# Antibody variants against a DUF1259 domain-containing protein

The target, a DUF1259 domain-containing protein: MPKKASLCKQFSRIIRGQSGFAGGKCVATINRNQIKATILGKRFRVTSSFSFESLNQKTGKALCLGRAAFLQKEVNPFISAIRKQGIRVSSIRNEWLFDRPRLIYVNMEAVDKPLAFARKVRRALDAIPS

The starting Fv, numbered sequentially along each chain (H: heavy, L: light; target residues carry no prefix): VH: QVQLQESGPGLVKPSETLSLTCTVSGFSIEDYQWHWVRQAPGKGLEWLGVIDMPDSSEYNTPFTSRLTISVDTSKNQFSLKLSSVTAADTAVYYCAREKRLAFDHWGQGTLVTVSS VL: EIVLTQSPDFQSVTPKEKVTITCRASQSVFRLLHWYQQKPDQSPKLLIKHASTLESGIPSRFSGSGSGTDFTLTINSLEAEDAATYYCQQAFWRPLTFGQGTKLEIK

Folding the sequences together gives this model.
Amino acid sequence: MPKKASLCKQFSRIIRGQSGFAGGKCVATINRNQIKATILGKRFRVTSSFSFESLNQKTGKALCLGRAAFLQKEVNPFISAIRKQGIRVSSIRNEWLFDRPRLIYVNMEAVDKPLAFARKVRRALDAIPS
Amino acid sequence: QVQLQESGPGLVKPSETLSLTCTVSGFSIEDYQWHWVRQAPGKGLEWLGVIDMPDSSEYNTPFTSRLTISVDTSKNQFSLKLSSVTAADTAVYYCAREKRLAFDHWGQGTLVTVSS
Amino acid sequence: EIVLTQSPDFQSVTPKEKVTITCRASQSVFRLLHWYQQKPDQSPKLLIKHASTLESGIPSRFSGSGSGTDFTLTINSLEAEDAATYYCQQAFWRPLTFGQGTKLEIK
């Protein structure tokens, strides 16, 4: 508990997200408050999450997952950066029918050391044109 | 204001261990990533390594066997130890703060000379 | 390991001229390329981050452009205080690497 909770704080710090740790799973959540998004005319908080679970104590590796929201122009640069670092992309999709602006969601997965995964994700997020 | 100050011996004998400390003021050392960079006289900049947590460090390939970067959160300091030094390790050593993957604050640098 | 090659190595320039320095990466570094200025006996100083974002407090005559493998630092109207050595640095691949430097002198 304390060691995995500390690892989760480190993971979330690298991601620059809010940490949540429960039941052996760590989730770091990023809010993109700069995107003034709506769905069906109602304000919508754009969030992305990255997680690890099933940590193997011998290897230090865990199942690492991501579900992240992007503007259309950000998608290909992000995917290129993630793929160059060996992270698998499992889906790219529209999530909402009536979002404004258009949001594209990307899911990703890897088996990796949690902090290494976090660093790869942060580099990919920072590679996107602002 | 974030300020970084390197300290340590300016002269080290060959085969001994070079030891430097960077004292950070203005922010908690736990909030950022911290790097060591060196510059041999008249030469360019060479990245040595990074630490962001006591057990989360990474070193440049030529240094993996003889470089250790560590942090002391109670003193708000991080340190460099480079073992088995030679004349090729003579350089100005800088500590630097990483923010959003860029080095936005640098110490003043300290010259370390490796000589008999 | 990513090699960054700057051009030119050295340039002697007249004040008020436009100066262009290039940095070419051996592999894509996306937008994660930074520019630093280093004056004699001083620490490096961050000028441009993420290829094109001007650091707070840096004069607007400095600008950066590029992505992928080809990057440019521009000084639109050179001032005498801009005499320095300029380094590019990539932050996508580990180990982090710097270009060999470009020294600007005032004529």
């Amino acid at each position: 508990m304390p060691k995995k909770a500390s690892l989760c704080k480190q993971f979330s710090r690298i991601i620059r997200g809010q940490s949540g740790f429960a039941g052996g799973k760590c989730v770091a959540t990023i809010n993109r408050n700069q995107i003034k998004a709506t769905i069906l005319g109602k304000r919508f908080r754009v969030t992305s999450s990255f997680s690890f679970e099933s940590l193997n104590q011998k290897t230090g590796k865990a199942l690492c997952l991501g579900r992240a929201a992007f503007l259309q122009k950000e998608v290909n640069p992000f995917i290129s950066a993630i793929r160059k670092q060996g992270i698998r992309v499992s889906s790219i999709r529209n999530e909402w029918l009536f979002d404004r602006p258009r949001l594209i969601y990307v899911n990703m997965e890897a088996v990796d050391k949690p902090l290494a995964f976090a660093r790869k994700v942060r580099r990919a997020l920072d590679a996107i044109p602002s | 204001q974030v300020q970084l100050q390197e300290s340590g011996p300016g002269l080290v004998k060959p085969s001994e261990t070079l030891s430097l400390t960077c004292t950070v003021s203005g922010f908690s050392i736990e909030d950022y990533q911290w790097h060591w960079v060196r510059q041999a006289p008249g030469k360019g900049l060479e990245w040595l390594g990074v630490i962001d947590m006591p057990d989360s460090s990474e070193y440049n390939t030529p240094f993996t066997s003889r470089l250790t970067i560590s942090v002391d959160t109670s003193k708000n300091q991080f340190s460099l130890k480079l073992s088995s030094v030679t004349a090729a390790d003579t350089a100005v050593y800088y500590c630097a703060r990483e923010k959003r993957l860029a080095f936005d604050h640098w110490g003043q640098g300290t010259l370390v000379t490796v000589s008999s | 390991e990513i090699v960054l090659t700057q051009s030119p190595d050295f340039q002697s320039v007249t004040p008020k001229e436009k100066v262009t320095i290039t940095c070419r990466a051996s592999q894509s570094v996306f937008r994660l390329l930074h520019w630093y200025q280093q004056k004699p006996d001083q620490s490096p100083k961050l000028l441009i981050k993420h290829a094109s974002t001007l650091e707070s407090g840096i004069p607007s005559r400095f600008s950066g452009s590029g992505s992928g493998t080809d990057f440019t630092l521009t000084i639109n109207s050179l001032e005498a205080e801009d005499a320095a050595t300029y380094y590019c640095q990539q932050a996508f691949w580990r180990p982090l690497t710097f270009g060999q430097g470009t020294k600007l002198e005032i004529k």

All structures and effects described here were computed, and none was measured in an experiment.

## CDR-H1 and CDR-L1

Design 1, H:p.Glu30Gln/H:p.Asp31Asn/L:p.Leu32Phe, was computed to be unfavorable relative to the start. It turned two CDR-H1 acids into neutral amides and placed an aromatic ring in CDR-L1. Neither the start nor this variant could be positioned reliably on the target, so contacts could not explain the result. The start remained the working design.

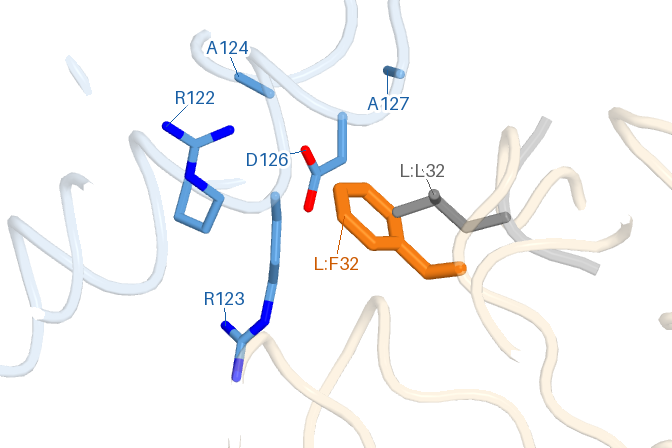
L:p.Leu32Phe, with the old side chain in gray, the new one in orange, and target residues including Arg123, Asp126 and Ala127 in blue. Each close-up shows one of several predicted models, with close polar atoms joined by dashes; the text goes by what most predictions agree on, which may be fewer bonds.

In design 2, L:p.Arg31Ser was expected to reduce affinity. A long, positive CDR-L1 side chain gave way to a short, neutral one. The binding geometry stayed uncertain, and the loss could not be traced to a particular interaction.

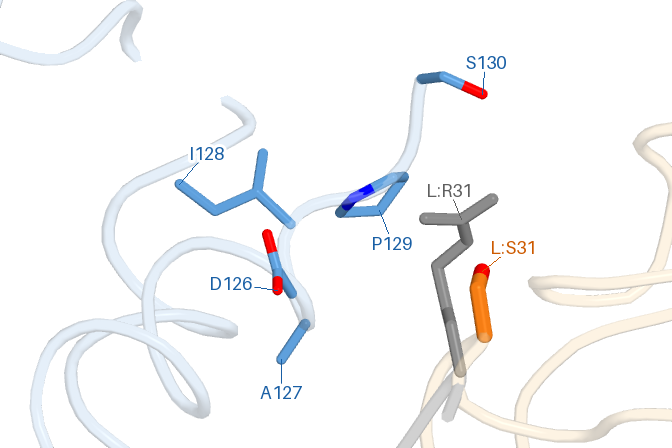
L:p.Arg31Ser with the target stretch from Asp126 to Ser130.

Design 3, L:p.Phe30Tyr, was also computed to be unfavorable. The change added only a hydroxyl to a CDR-L1 ring. Such a group is costly to bury without a hydrogen-bond partner, but the modelled complex was too doubtful to show whether that applied here.

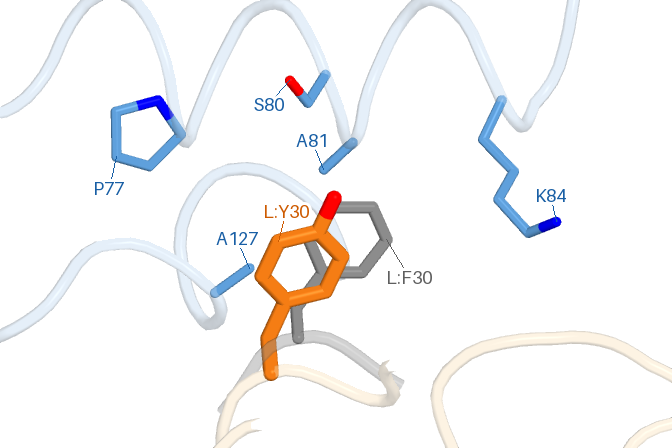
L:p.Phe30Tyr with target Pro77, Ser80, Ala81, Lys84 and Ala127.

Design 4 carried L:p.Arg31Phe and was expected to reduce affinity. Both a small polar residue and a large hydrophobic one had now fared worse than arginine. This suggested that its charge or reach mattered, although no dependable structure was available to support the idea.

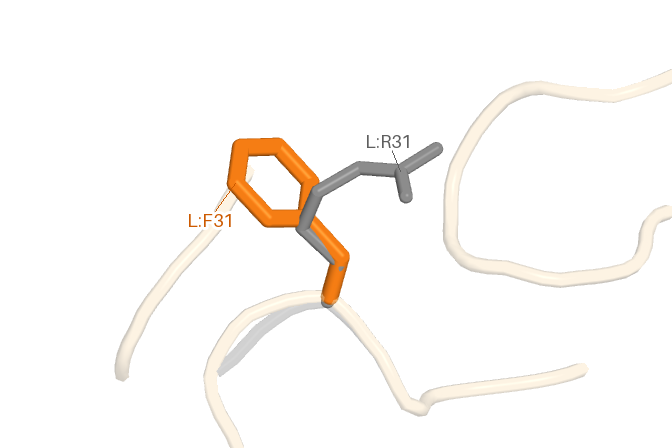
L:p.Arg31Phe, with the old binder overlaid on the new pose and no target residue near enough to draw.

## CDR-H2 and CDR-L3

Design 5, H:p.Met53Ile, was computed to be about neutral. It exchanged a flexible hydrophobic side chain in CDR-H2 for a branched one of similar bulk. The placement of the antibody remained unresolved, and the change was not kept.

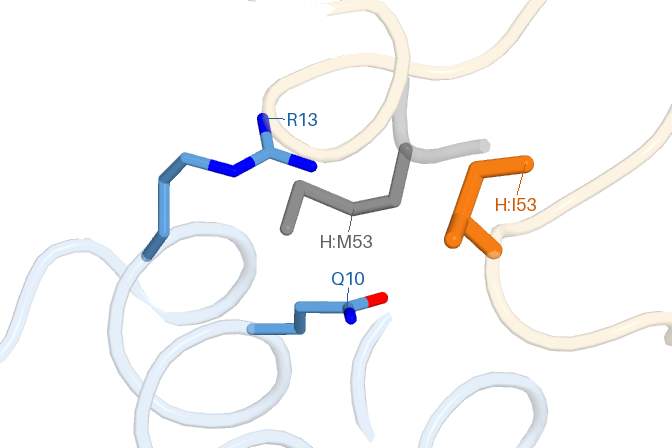
H:p.Met53Ile with target Gln10 and Arg13.

The change in design 6, L:p.Trp93Asp, was expected to reduce affinity. CDR-L3 lost a broad aromatic surface and gained a negative charge, and without a trustworthy pose these effects could not be separated. The start was still the working design.

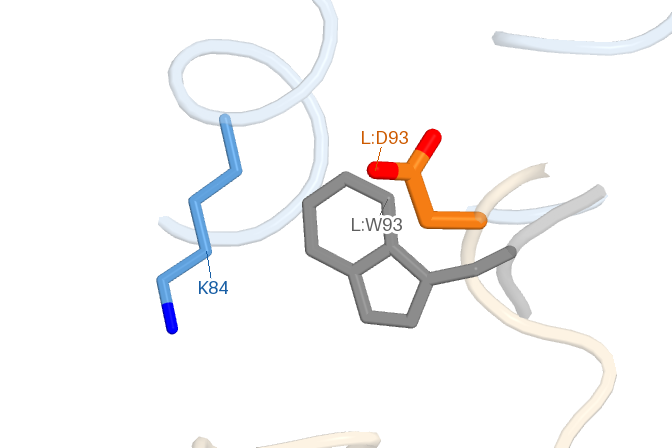
L:p.Trp93Asp with target Lys84.

Design 7, H:p.Met53Ala, was computed to be strongly favorable and became the working design. The antibody now adopted a well-defined pose, in which H:Ala53 only grazed Gln10 and Leu115, both on target helices. So light a contact was unlikely to account for the gain. More plausibly, methionine and isoleucine were too bulky for this spot, and a lone methyl group let the loop settle against the target.

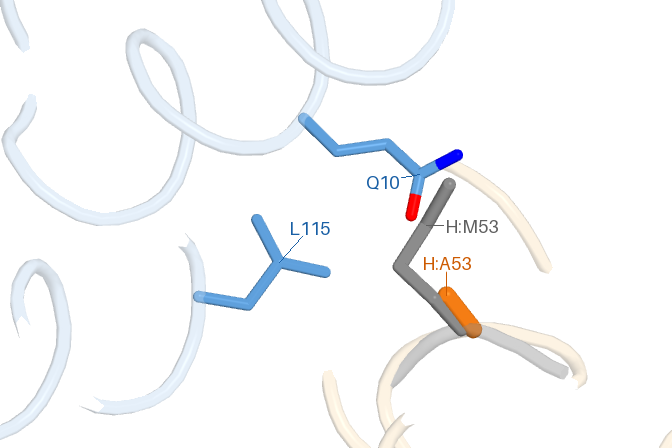
H:p.Met53Ala with target Gln10 and Leu115, the old binder overlaid on the new pose.

In design 8, L:p.Ala91Ser was expected to enhance affinity and was carried forward. This CDR-L3 residue made only marginal contact with Arg123, before and after gaining its hydroxyl. The new contacts lay elsewhere: H:Arg100 in CDR-H3 rested against Arg16, while L:Arg31 and L:Leu32 closed onto Ala127. The benefit therefore seemed indirect, perhaps arising from a small shift in how the loops sat.

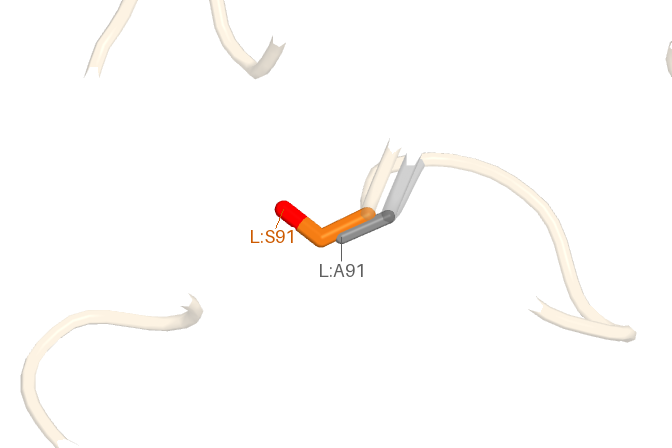
L:p.Ala91Ser, with no target residue close enough to be shown.

Design 9 combined H:p.Asp52Asn/H:p.Ala53Val/L:p.Phe92Ala and was computed to be strongly unfavorable. The defined pose disappeared. In the working design, H:Asp52 had lain against Ile14 and formed a salt bridge with Arg119, and H:Ala53 had fitted against Gln10. L:Phe92 had covered Ala81, Lys84, Gln85 and Ala127, with a backbone hydrogen bond to Gln85.

Each change had a plausible cost. Asparagine lacked the charge for the salt bridge, valine restored bulk where space seemed tight, and alanine could not span the surface that the ring had covered. Their separate effects were unknown, and none was kept.

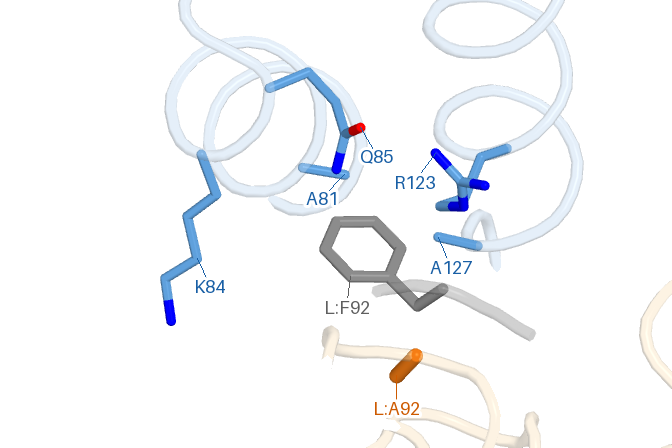
L:p.Phe92Ala with target Ala81, Lys84, Gln85, Arg123 and Ala127.

## The loops facing Arg13, Arg119 and Arg123

Design 10, H:p.Asp31Trp/H:p.Gln33Trp/L:p.Arg94Tyr, was expected to reduce affinity greatly, and it too had no reliable placement. Beforehand, H:Asp31 had formed a salt bridge with Arg13, H:Gln33 had brushed Ile14, and L:Arg94 had leaned on Arg123, close to the positive charges of that residue and Arg119. The tryptophans may have crowded CDR-H1 while sacrificing its salt bridge, but the combination did not reveal what any one change did. Design 8 remained the working design.

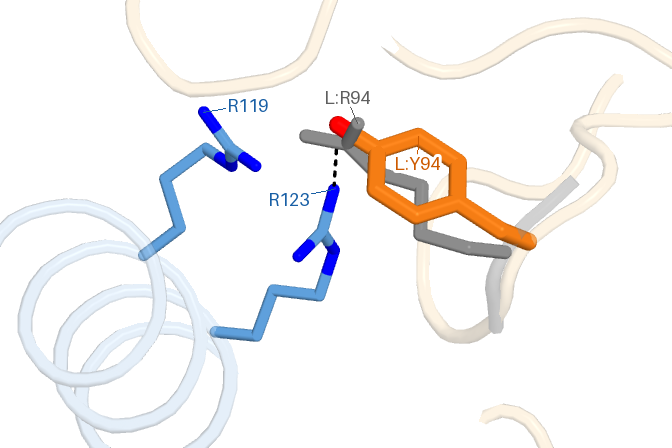
L:p.Arg94Tyr with target Arg119 and Arg123.

In design 11, H:p.Ser56Asp was computed to be unfavorable and was dropped. The aspartate preserved this CDR-H2 position's packing against Leu115 and added a salt bridge to Arg119. However, H:Glu58 lost its own bridge to that arginine, and L:Phe92 lost its backbone hydrogen bond to Gln85. The new acid apparently competed for a partner that was already engaged, which illustrated why a new contact has to be weighed against those it displaces.

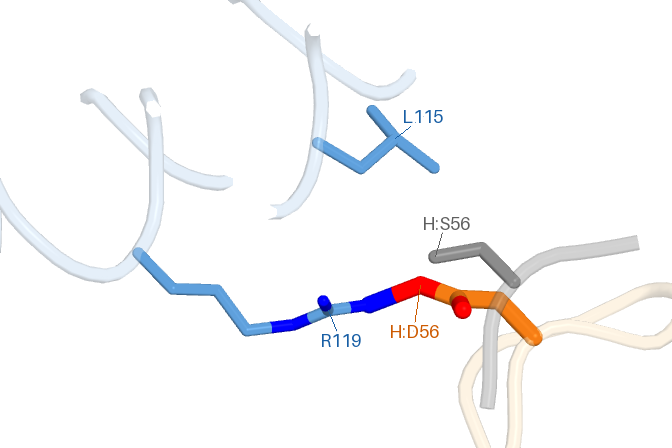
H:p.Ser56Asp with target Leu115 and Arg119.

Design 12, L:p.Arg94Asp, was expected to enhance affinity greatly and became the working design. The arginine had held a positive charge beside Arg119 and Arg123, whereas the aspartate formed a salt bridge with Arg123. Turning repulsion into attraction probably explained the gain, which came despite the loss of the bridge between H:Asp31 and Arg13. The tyrosine in design 10 had also removed the positive charge, but it offered no opposite charge and came with other changes.

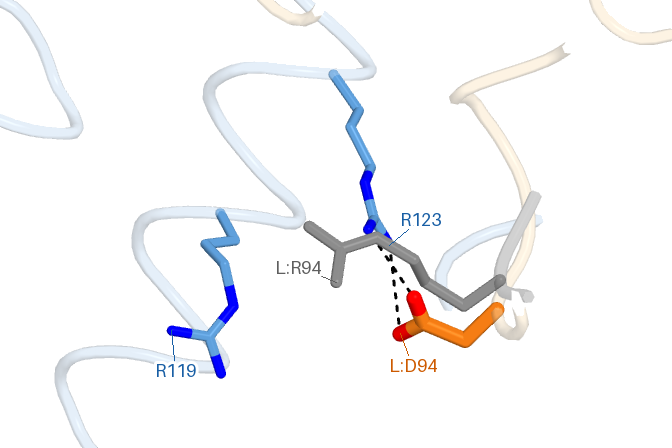
L:p.Arg94Asp with target Arg119 and Arg123.

## The heavy chain near Gln10, Arg13 and Arg119

Design 13, H:p.Glu30Gln/H:p.Gln33Ser/L:p.Trp93Leu, was computed to be favorable, and all three changes entered the working design. H:Gln30 retained a backbone hydrogen bond to Arg13 and added another to Gln10. H:Ser33 lightly touched Arg13, whereas the glutamine had skimmed Ile14 and Arg119. In CDR-L3, the tryptophan's packing against Lys84 gave way to glancing contacts of L:Leu93 with Lys84, Gln85 and Arg123.

Elsewhere, target loop residue Lys113 gained a backbone hydrogen bond with H:Ser57 and a salt bridge with H:Glu58. L:Arg31 lost its packing and hydrogen bond with Ile128, and L:Phe92 no longer rested on Ala127. This pattern suggested a shift toward heavy-chain contacts, but no single change could be credited. H:p.Glu30Gln had also been part of the unfavorable design 1, in a different background.

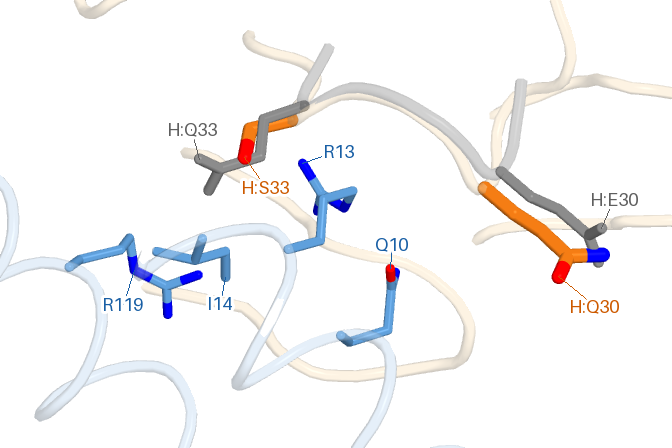
H:p.Glu30Gln/H:p.Gln33Ser with target Gln10, Arg13, Ile14 and Arg119.

In design 14, H:p.Val50Ile was expected to leave affinity about unchanged and was not adopted. The longer CDR-H2 side chain pressed against Arg119, which valine had scarcely reached. H:Ser33 gained a hydrogen bond to Arg13, while H:Asp52 traded its salt bridge with Arg13 for a backbone hydrogen bond and settled against Ile14. The backbone hydrogen bonds from H:Ala53 to Gln10 and from H:Ser57 to Lys113 disappeared. Gains and losses seemed to cancel.

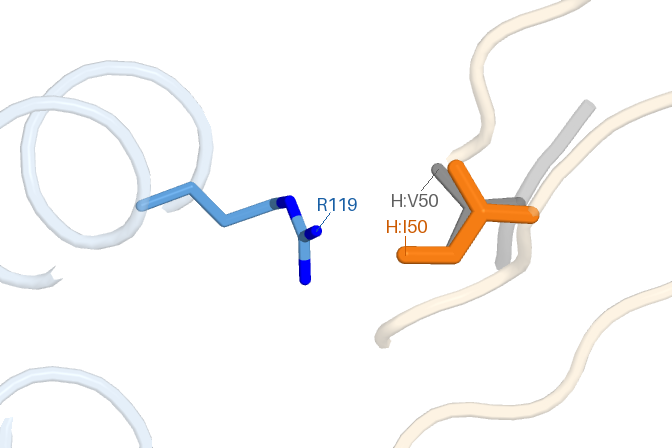
H:p.Val50Ile with target Arg119.

## The whole interface

Design 13 was the best overall, with a confidently modelled interface and a predicted affinity far above that of the start. It carried H:p.Glu30Gln/H:p.Gln33Ser/H:p.Met53Ala/L:p.Ala91Ser/L:p.Trp93Leu/L:p.Arg94Asp.

Its sequence: VH: QVQLQESGPGLVKPSETLSLTCTVSGFSIQDYSWHWVRQAPGKGLEWLGVIDAPDSSEYNTPFTSRLTISVDTSKNQFSLKLSSVTAADTAVYYCAREKRLAFDHWGQGTLVTVSS VL: EIVLTQSPDFQSVTPKEKVTITCRASQSVFRLLHWYQQKPDQSPKLLIKHASTLESGIPSRFSGSGSGTDFTLTINSLEAEDAATYYCQQSFLDPLTFGQGTKLEIK

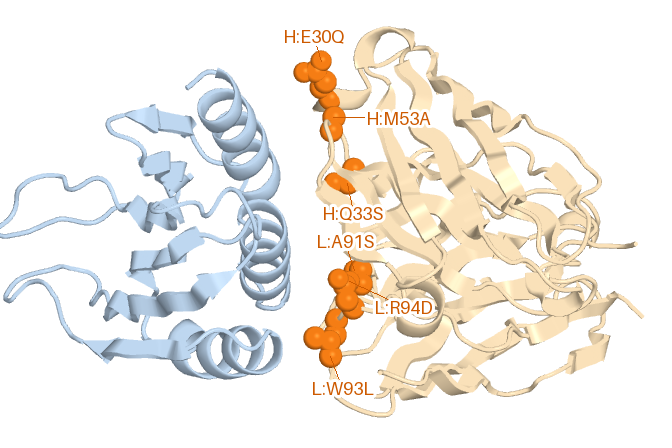
The whole final complex, with the target in pale blue, the binder in pale orange and the side chains that differ from the start as orange spheres.

The predictions favored acids placed to meet the target's basic residues: H:Asp52 with Arg13 and Arg119, H:Glu58 with Lys113 and Arg119, and L:Asp94 with Arg123. They also favored a very small side chain at H:53, next to Gln10, and serine over alanine at L:91. Backbone hydrogen bonds involving H:Gln30, H:Ala53, H:Ser57, L:Ser91 and L:Phe92 supported this arrangement.

For packing, the favored design laid the aromatic rings of L:Phe30 and L:Phe92 on the helix around Ala81 and Lys84, and the aliphatic L:Leu32 and H:Leu101 against Arg123 and Asp126. Arginine was preferred at L:31, where it reached the backbone of Asp126.

The predictions argued against bulk at H:53, a positive charge at L:94, an extra acid at H:56 and, in the starting background, tyrosine at L:30 or aspartate at L:93. Tryptophans in CDR-H1 and the removal of H:Asp52 or L:Phe92 were also disfavored, although those changes were tested only in combinations.